# Reading an antibody interface on Immunity protein 22

An arginine stands out on a loop of Immunity protein 22, from Bacilli. In the starting antibody Fv, the light chain meets it with aromatic rings, a backbone hydrogen bond and a salt bridge.

Target sequence: MKTDNTVSIWIGNFKNLTELENYIDLTYDDEGEIVVSDFFNDFKIDINDIDEDLIEKAVLPNETNDISIILRTASYEEQLLCKLNALESLTINKGNTVVLIYNYAYDGSVKSSDYLNFITSVDYR

Starting antibody: VH: QITLKESGPTLVKPTQTLTLTCTFSGFSKSINSVTVSWIRQPPGKALEWLASIYIADDKVNNPSLKSRLTVTKDTSKNQVVLTMTNMDPVDTATYYCARPSGSFSEGEGLAIWGQGTLVTVSS VL: DIQMTQSPSSLSTSVGDRVTITCRASQDIYDWLAWYQQKPGKAPKLLIYAASILQSGVASRFSGSGSGTDFTFTISSLQPEDVATYFCQQVFDFPLTFGQGTKLEIK

Predicted complex (target, then binder):
């Protein structure tokens, strides 16, 4: 659901940024039609509900279960950590990969794929 | 091939406002999707980070210069603009724009730099 | 603010020699450190990020190591084109800060 001032967060594991990009990035075929990536298919996300310019992603060199390290230098880092640290029950598995979609509230209908787990949506501003 | 280029005045008088523009070329995505950092280097001295602008219009300024700095994106021109008020001779430096190779993490370092522009502040 | 202290400030050595430059952070920055090369009149060039990961297209004679507060940059066999100033940068916390640089020359 397109939702101003909300960010949806996934955490998981990839070998490197190129493999993450291959999983997520929208491309166009020879006829100019959009090719929906495996990420959007796996999580059943309607691409009309997102702004692809507001997808932020990184692959860290090492795994961690520390949300403050995974989100280091993300857009709105301080605000996100404030909101996430207020969630008493939030725990994350070790991962090296984070995906954020700003202005989008994922409904949580699919909790995980082979690569990523949906964590939560929070207001970033 | 993505390139960045700084443009603006090369000579500024004390107290004037400096406006520098970073122009993207060879880039197929909107500049809304990129992080840009402004960095300066006084002649013969260390590099100093000034400010960064992230996606969704998030901005962080160096606290030592916070009130003097404004950074904005102009998507219609593929430009990022730095404004720095109340210039002083100590602000004489080469000014660079730069970006990481990834979408948000400066943990990957600044992989793509403009050529830099020397700004001299003198009466 | 996190201070980055480089050592040495300058170094003169011979082609083929091993070069070692160190960078010390004033607090734990984990592995959130980059190394840059800057030639006169040019912008910095990223060589290494995450303390030890070689940037795409950078020669394998360059390497980095360390974590926490103590970091090392190494050129295994100095080449003539490696004459430059080298900088470290921490990217762990704002303000992002650079070392003062190490000027490398050939005897």
């Amino acid at each position: 659901m397109k939702t101003d001032n909300t960010v949806s967060i996934w955490i998981g594991n990839f070998k490197n940024l190129t493999e993450l990009e291959n999983y997520i990035d929208l491309t166009y075929d020879d006829e100019g039609e959009i090719v929906v990536s495996d990420f959007f298919n796996d999580f059943k996300i309607d691409i009309n509900d997102i702004d692809e310019d507001l997808i932020e992603k990184a692959v860290l060199p090492n795994e961690t279960n520390d949300i403050s390290i995974i989100l280091r230098t993300a857009s709105y880092e301080e605000q996100l950590l404030c909101k996430l640290n207020a969630l008493e029950s939030l725990t994350i598995n070790k991962g090296n990969t984070v995906v954020l979609i700003y202005n989008y509230a994922y409904d949580g209908s699919v909790k995980s794929s082979d690569y990523l787990n949906f964590i939560t949506s929070v207001d970033y501003r | 091939q993505i390139t960045l280029k700084e443009s603006g005045p090369t000579l500024v008088k004390p107290t004037q406002t400096l406006t520098l523009t970073c122009t993207f070329s060879g880039f197929s995505k909107s500049i809304n999707s990129v992080t840009v950092s402004w960095i300066r280097q006084p002649p013969g001295k260390a590099l100093e980070w000034l400010a960064s602008i992230y996606i969704a219009d998030d901005k962080v300024n160096n606290p030592s210069l916070k009130s003097r700095l404004t950074v904005t994106k102009d998507t219609s021109k593929n430009q990022v603009v730095l404004t720095m008020t109340n210039m002083d001779p100590v602000d004489t430096a080469t000014y660079y724009c730069a970006r990481p190779s990834g979408s948000f993490s400066e943990g990957e370092g600044l992989a793509i730099w403009g050529q830099g522009t020397l700004v001299t502040v003198s009466s | 603010d996190i201070q980055m202290t480089q050592s040495p400030s300058s170094l003169s050595t011979s082609v083929g020699d091993r070069v070692t430059i160190t960078c010390r952070a004033s607090q734990d920055i984990y592995d959130w450190l980059a190394w840059y090369q800057q030639k006169p009149g040019k912008a910095p060039k990223l060589l290494i990020y995450a303390a030890s990961i070689l940037q795409s297209g950078v020669a394998s004679r360059f390497s980095g190591s360390g974590s926490g507060t103590d970091f090392t940059f190494t050129i295994s066999s100095l080449q003539p084109e490696d004459v430059a100033t080298y900088f470290c940068q921490q990217v762990f916390d704002f303000p992002l800060t650079f070392g003062q640089g190490t000027k490398l020359e050939i005897k």

Structures and outcomes alike are computed rather than measured, so each change in binding reflects how a structure prediction model rates that variant's interface. H: and L: mark the antibody's heavy and light chains, target residues have no prefix, and numbering is sequential along each chain. Each design is compared with the template, the best design so far.

## CDR-H3 and CDR-H1

Problem: H:F104 lies across the target strand at E56, K57 and A58. What does H:F104->D do?

Solution: The design is disfavored by the calculation. The aspartate sits close to E56, the pose shifts, and H:Y54 and H:I55 lose contacts with S75. Repulsion between like charges probably adds to the cost of removing the ring.

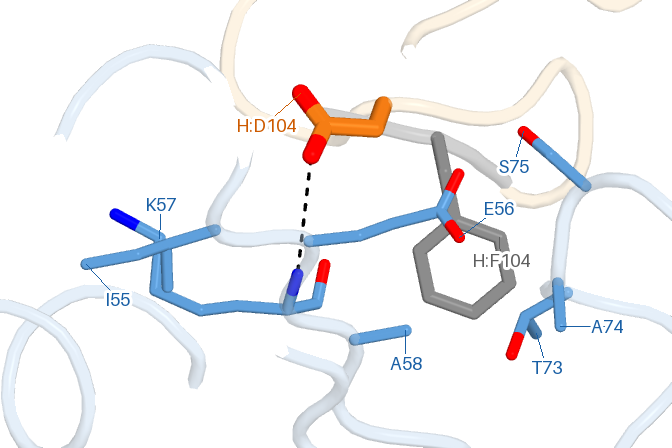
H:F104->D near E56, K57 and A58, with the old side chain gray, the new one orange and target residues blue. Throughout, dashed lines are the polar contacts of just the one model drawn; the text counts only contacts that most of the models share.

Problem: H:E106 only grazes T73. How does H:E106->L fare?

Solution: The calculation favors it, and it becomes the template. Leucine settles against T73, where it likely suits the threonine's methyl group better than a charged side chain does.

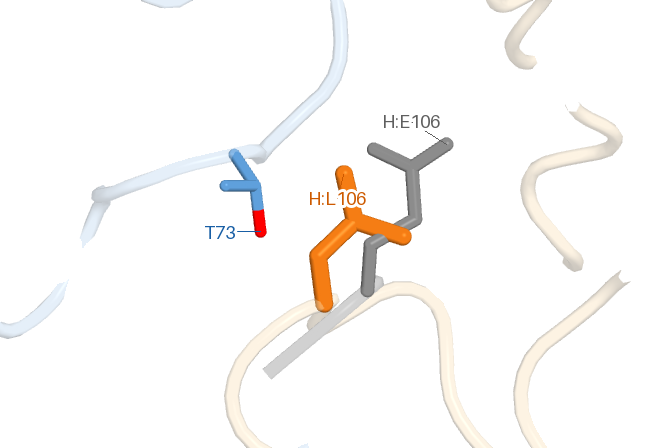
H:E106->L beside T73.

Problem: H:S33 makes marginal contact with D53. What follows from H:S33->R?

Solution: The calculation is essentially indifferent, so the template stands. Arginine forms salt bridges with E52 and D53, while H:K29 switches partners from D25 to E52. These charge pairs may only just repay the cost of shedding water and ordering long side chains.

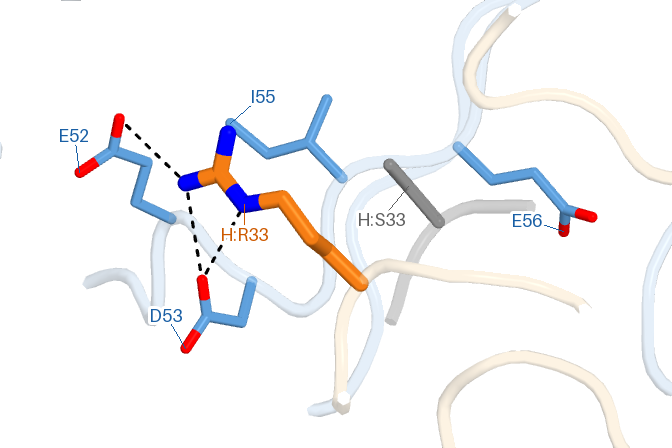
H:S33->R with E52 and D53.

Problem: H:S103 brushes K57. What happens with H:S103->Y?

Solution: This mutation is disfavored, and serine stays. Tyrosine rests against K57 and hydrogen bonds to it, so the contacts alone do not explain the result.

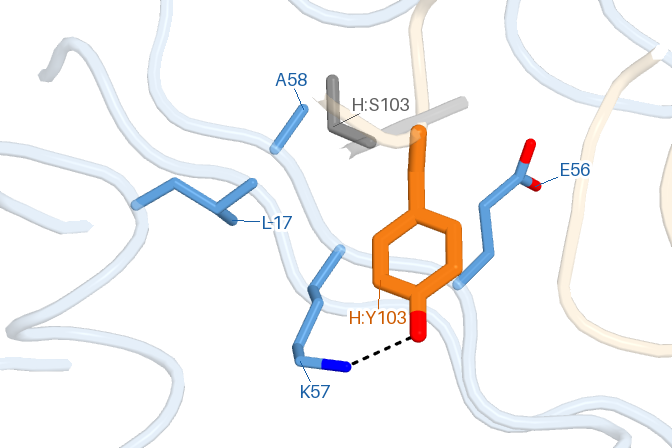
H:S103->Y near L17, E56, K57 and A58.

Problem: H:S30 hydrogen bonds to D53. How does H:S30->K compare?

Solution: The calculation disfavors lysine, and the template is unchanged. The new side chain lies along D53 and forms a salt bridge with it. A short serine may reach the same partner at less cost in flexibility.

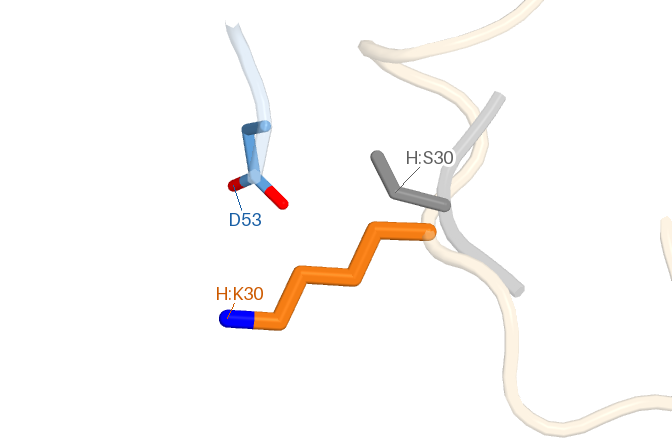
H:S30->K beside D53.

## CDR-H2 and CDR-H3

Problem: H:Y54 leans on S75, and H:E108 skims L17. What do H:Y54->F and H:E108->H do together?

Solution: The pair is favored, and both mutations enter the template. Phenylalanine keeps the S75 contact, histidine lightly touches V59, and H:N32 loses contact with D53. Removing a negative charge near an acidic target may help, as may dropping the hydroxyl, but neither mutation is tested alone.

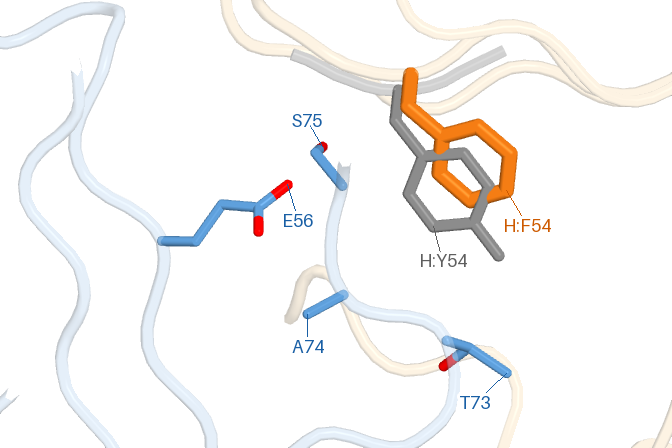
H:Y54->F with E56, T73, A74 and S75.

Problem: H:D58 sits against S75 and Y76, hydrogen bonding to Y76 through both its side chain and its backbone. What is the effect of H:D58->L?

Solution: The design is strongly disfavored and is set aside. Leucine still touches both residues, but the hydrogen bonds vanish. So do the backbone bonds from H:I55 to S75 and H:L106 to T73, and the contact of H:F104 with L100. The aspartate probably anchors this target loop in a way that a nonpolar side chain of similar shape cannot.

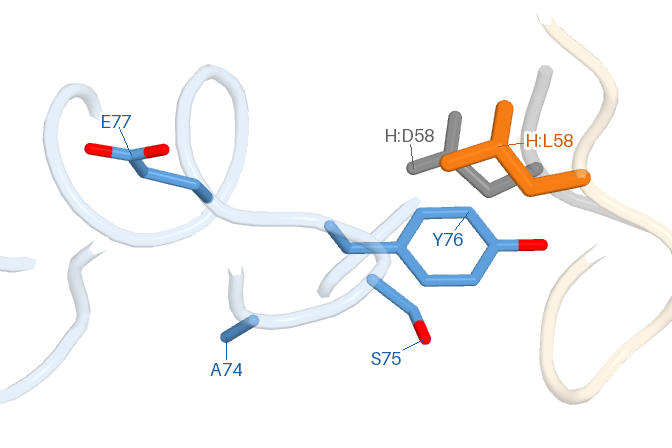
H:D58->L beside A74, S75, Y76 and E77.

## CDR-L3 at the arginine

Problem: L:F92 touches I69 and R72, and its backbone hydrogen bonds to R72. What does L:F92->I bring?

Solution: Isoleucine is disfavored and is not kept. It stays against R72 but loses both the I69 contact and the hydrogen bond. A branched side chain may fit beside the arginine less well than a flat ring.

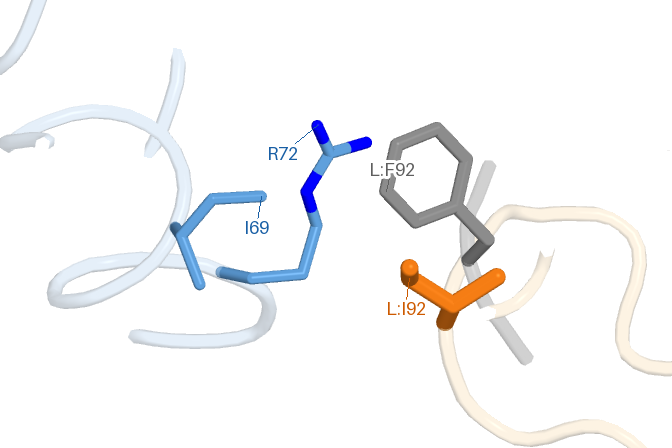
L:F92->I with I69 and R72.

Problem: Starting from the same contacts with I69 and R72, how does L:F92->L fare?

Solution: The calculation disfavors this too, so phenylalanine remains. Leucine loses I69 but keeps the R72 contact and the backbone hydrogen bond. That bond is apparently not enough, which suggests that the ring itself matters.

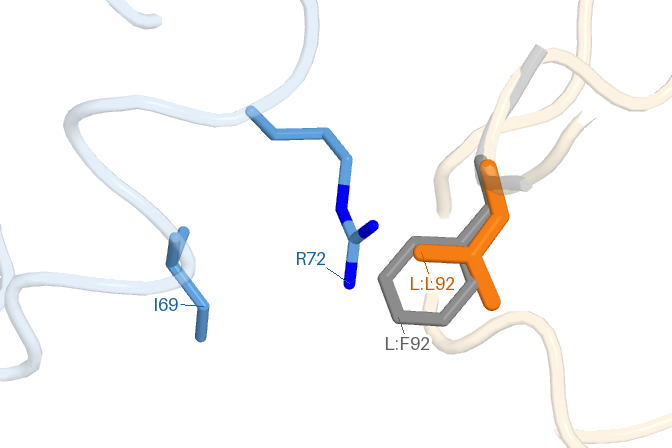
L:F92->L with I69 and R72.

## The surfaces around Y76 and P61

Problem: H:A56 nestles against Y76 and Y124, with backbone hydrogen bonds to Y76 and R125. What comes of H:A56->M?

Solution: The outcome is about level, and alanine stays. Methionine touches L54 and Y76 and keeps the bond to Y76, but gives up Y124 and R125. Nearby, H:I55 gains contact with S75 and H:D58 loses its backbone bond to Y76. The gains and losses seem to cancel.

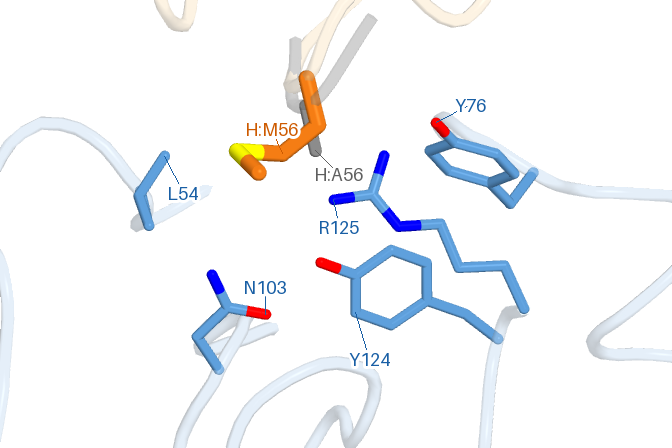
H:A56->M among L54, Y76, Y124 and R125.

Problem: H:G107 has no lasting contact with the target. What does H:G107->V do?

Solution: Favored by the calculation, this design becomes the template. Valine meets P61, H:N32 regains D53 and L:F94 reaches T73, although L:W32 loses L60. Nonpolar contact with the proline ring is a plausible reason, and replacing glycine may also steady the loop.

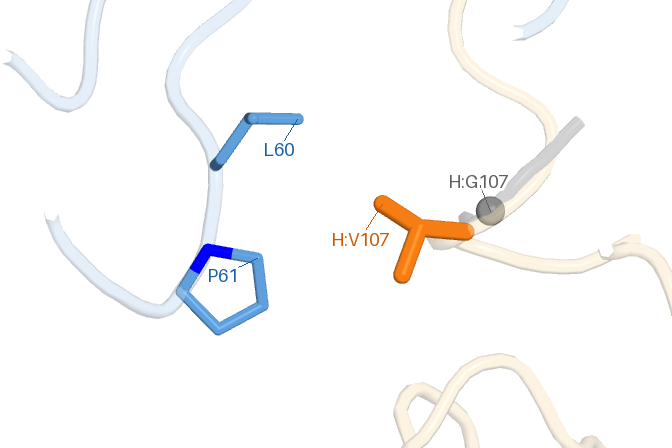
H:G107->V beside L60 and P61.

Problem: L:D31 hydrogen bonds to N62. How does L:D31->N compare?

Solution: It is neither favored nor disfavored, and the template stands. Asparagine also bonds to N62, suggesting that this contact does not need a charge.

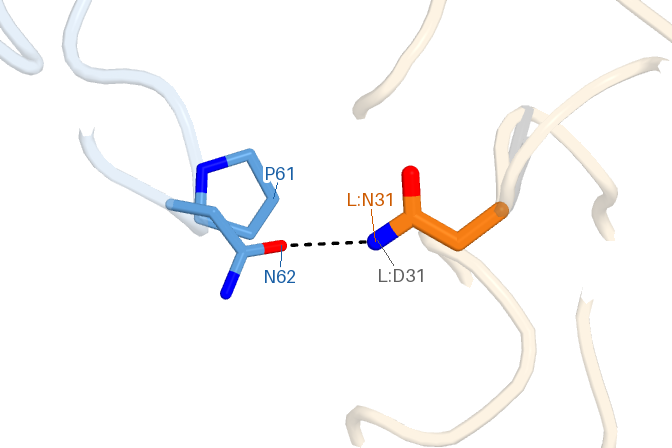
L:D31->N near P61 and N62.

## Nonpolar contacts on both chains

Problem: H:I55 contacts L54, E56 and Y102, and its backbone bonds to S75. H:F104 now lies among E56, K57, A58, T73, A74, V98 and L100. What happens with H:I55->Y and H:F104->N together?

Solution: The calculation disfavors the pair, and neither is kept. Tyrosine touches L54, Y76, Y102 and Y124, keeps the S75 bond and adds hydrogen bonds to N103 and Y124. Asparagine touches only E56. Elsewhere, H:D57 gains a bond to Y76 and the CDR-H1 contacts with D53 rearrange. Losing the phenylalanine is a likely cost, in line with H:F104->D, but the tyrosine's own effect cannot be separated.

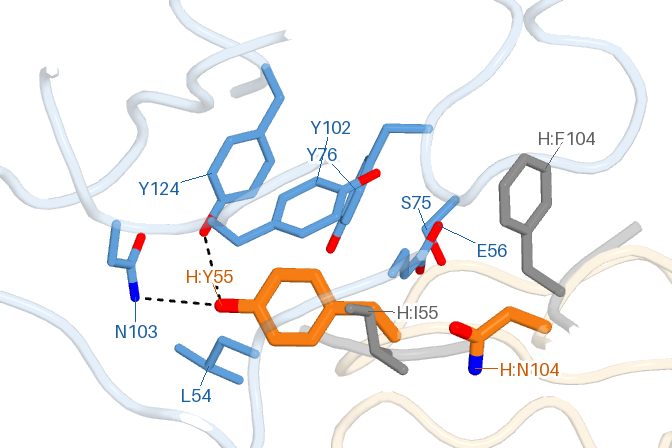
H:I55->Y and H:F104->N with L54, E56, Y76, Y102, N103 and Y124.

Problem: L:F92 still touches I69 and R72, with its backbone bonded to R72. What does L:F92->Y do?

Solution: The calculation rates it about the same, and phenylalanine is retained. Tyrosine loses I69, keeps both interactions with R72 and adds a side-chain hydrogen bond to it. Since isoleucine and leucine are both disfavored, an aromatic ring beside the arginine appears to be the useful feature.

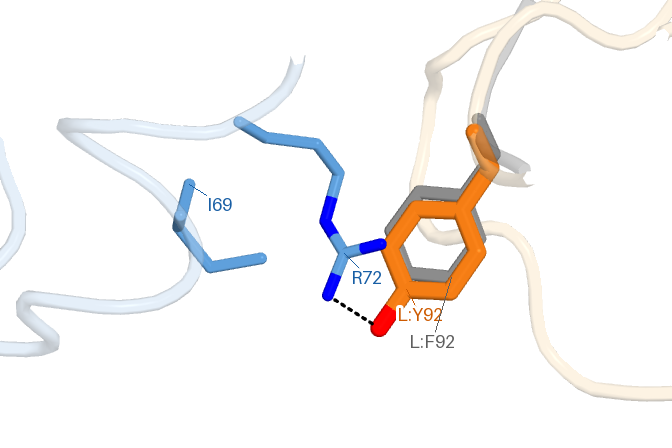
L:F92->Y with I69 and R72.

## The whole interface

The best design carries H:Y54->F, H:E106->L, H:G107->V and H:E108->H. The calculation strongly favors it over the start, and its interface is predicted with confidence.

Final antibody: VH: QITLKESGPTLVKPTQTLTLTCTFSGFSKSINSVTVSWIRQPPGKALEWLASIFIADDKVNNPSLKSRLTVTKDTSKNQVVLTMTNMDPVDTATYYCARPSGSFSLVHGLAIWGQGTLVTVSS VL: DIQMTQSPSSLSTSVGDRVTITCRASQDIYDWLAWYQQKPGKAPKLLIYAASILQSGVASRFSGSGSGTDFTFTISSLQPEDVATYFCQQVFDFPLTFGQGTKLEIK

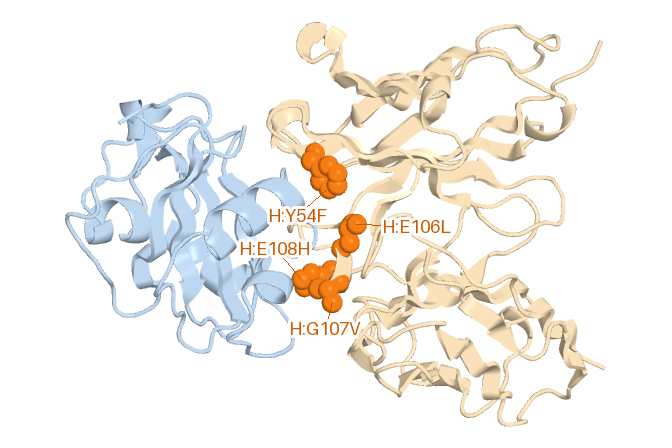
The final complex, with the target pale blue, the antibody pale orange and side chains that differ from the start as orange spheres.

The predictions favor a binder with phenylalanine at H:104, between the E56 to A58 strand and the T73 loop, and aspartate at H:58, bonded to the backbone of Y76. They also favor an aromatic ring at L:92 against R72. Around these, leucine at H:106 and valine at H:107 supply nonpolar contact with T73 and P61. Phenylalanine at H:54 and histidine at H:108, which bonds to the backbone of V59 in the final model, are supported only as a pair.

The predictions argue against small polar or acidic residues at H:104, leucine at H:58 and aliphatic side chains at L:92. They give no reason to enlarge the serines at H:30, H:33 or H:103, where new salt bridges or hydrogen bonds bring no gain in predicted binding.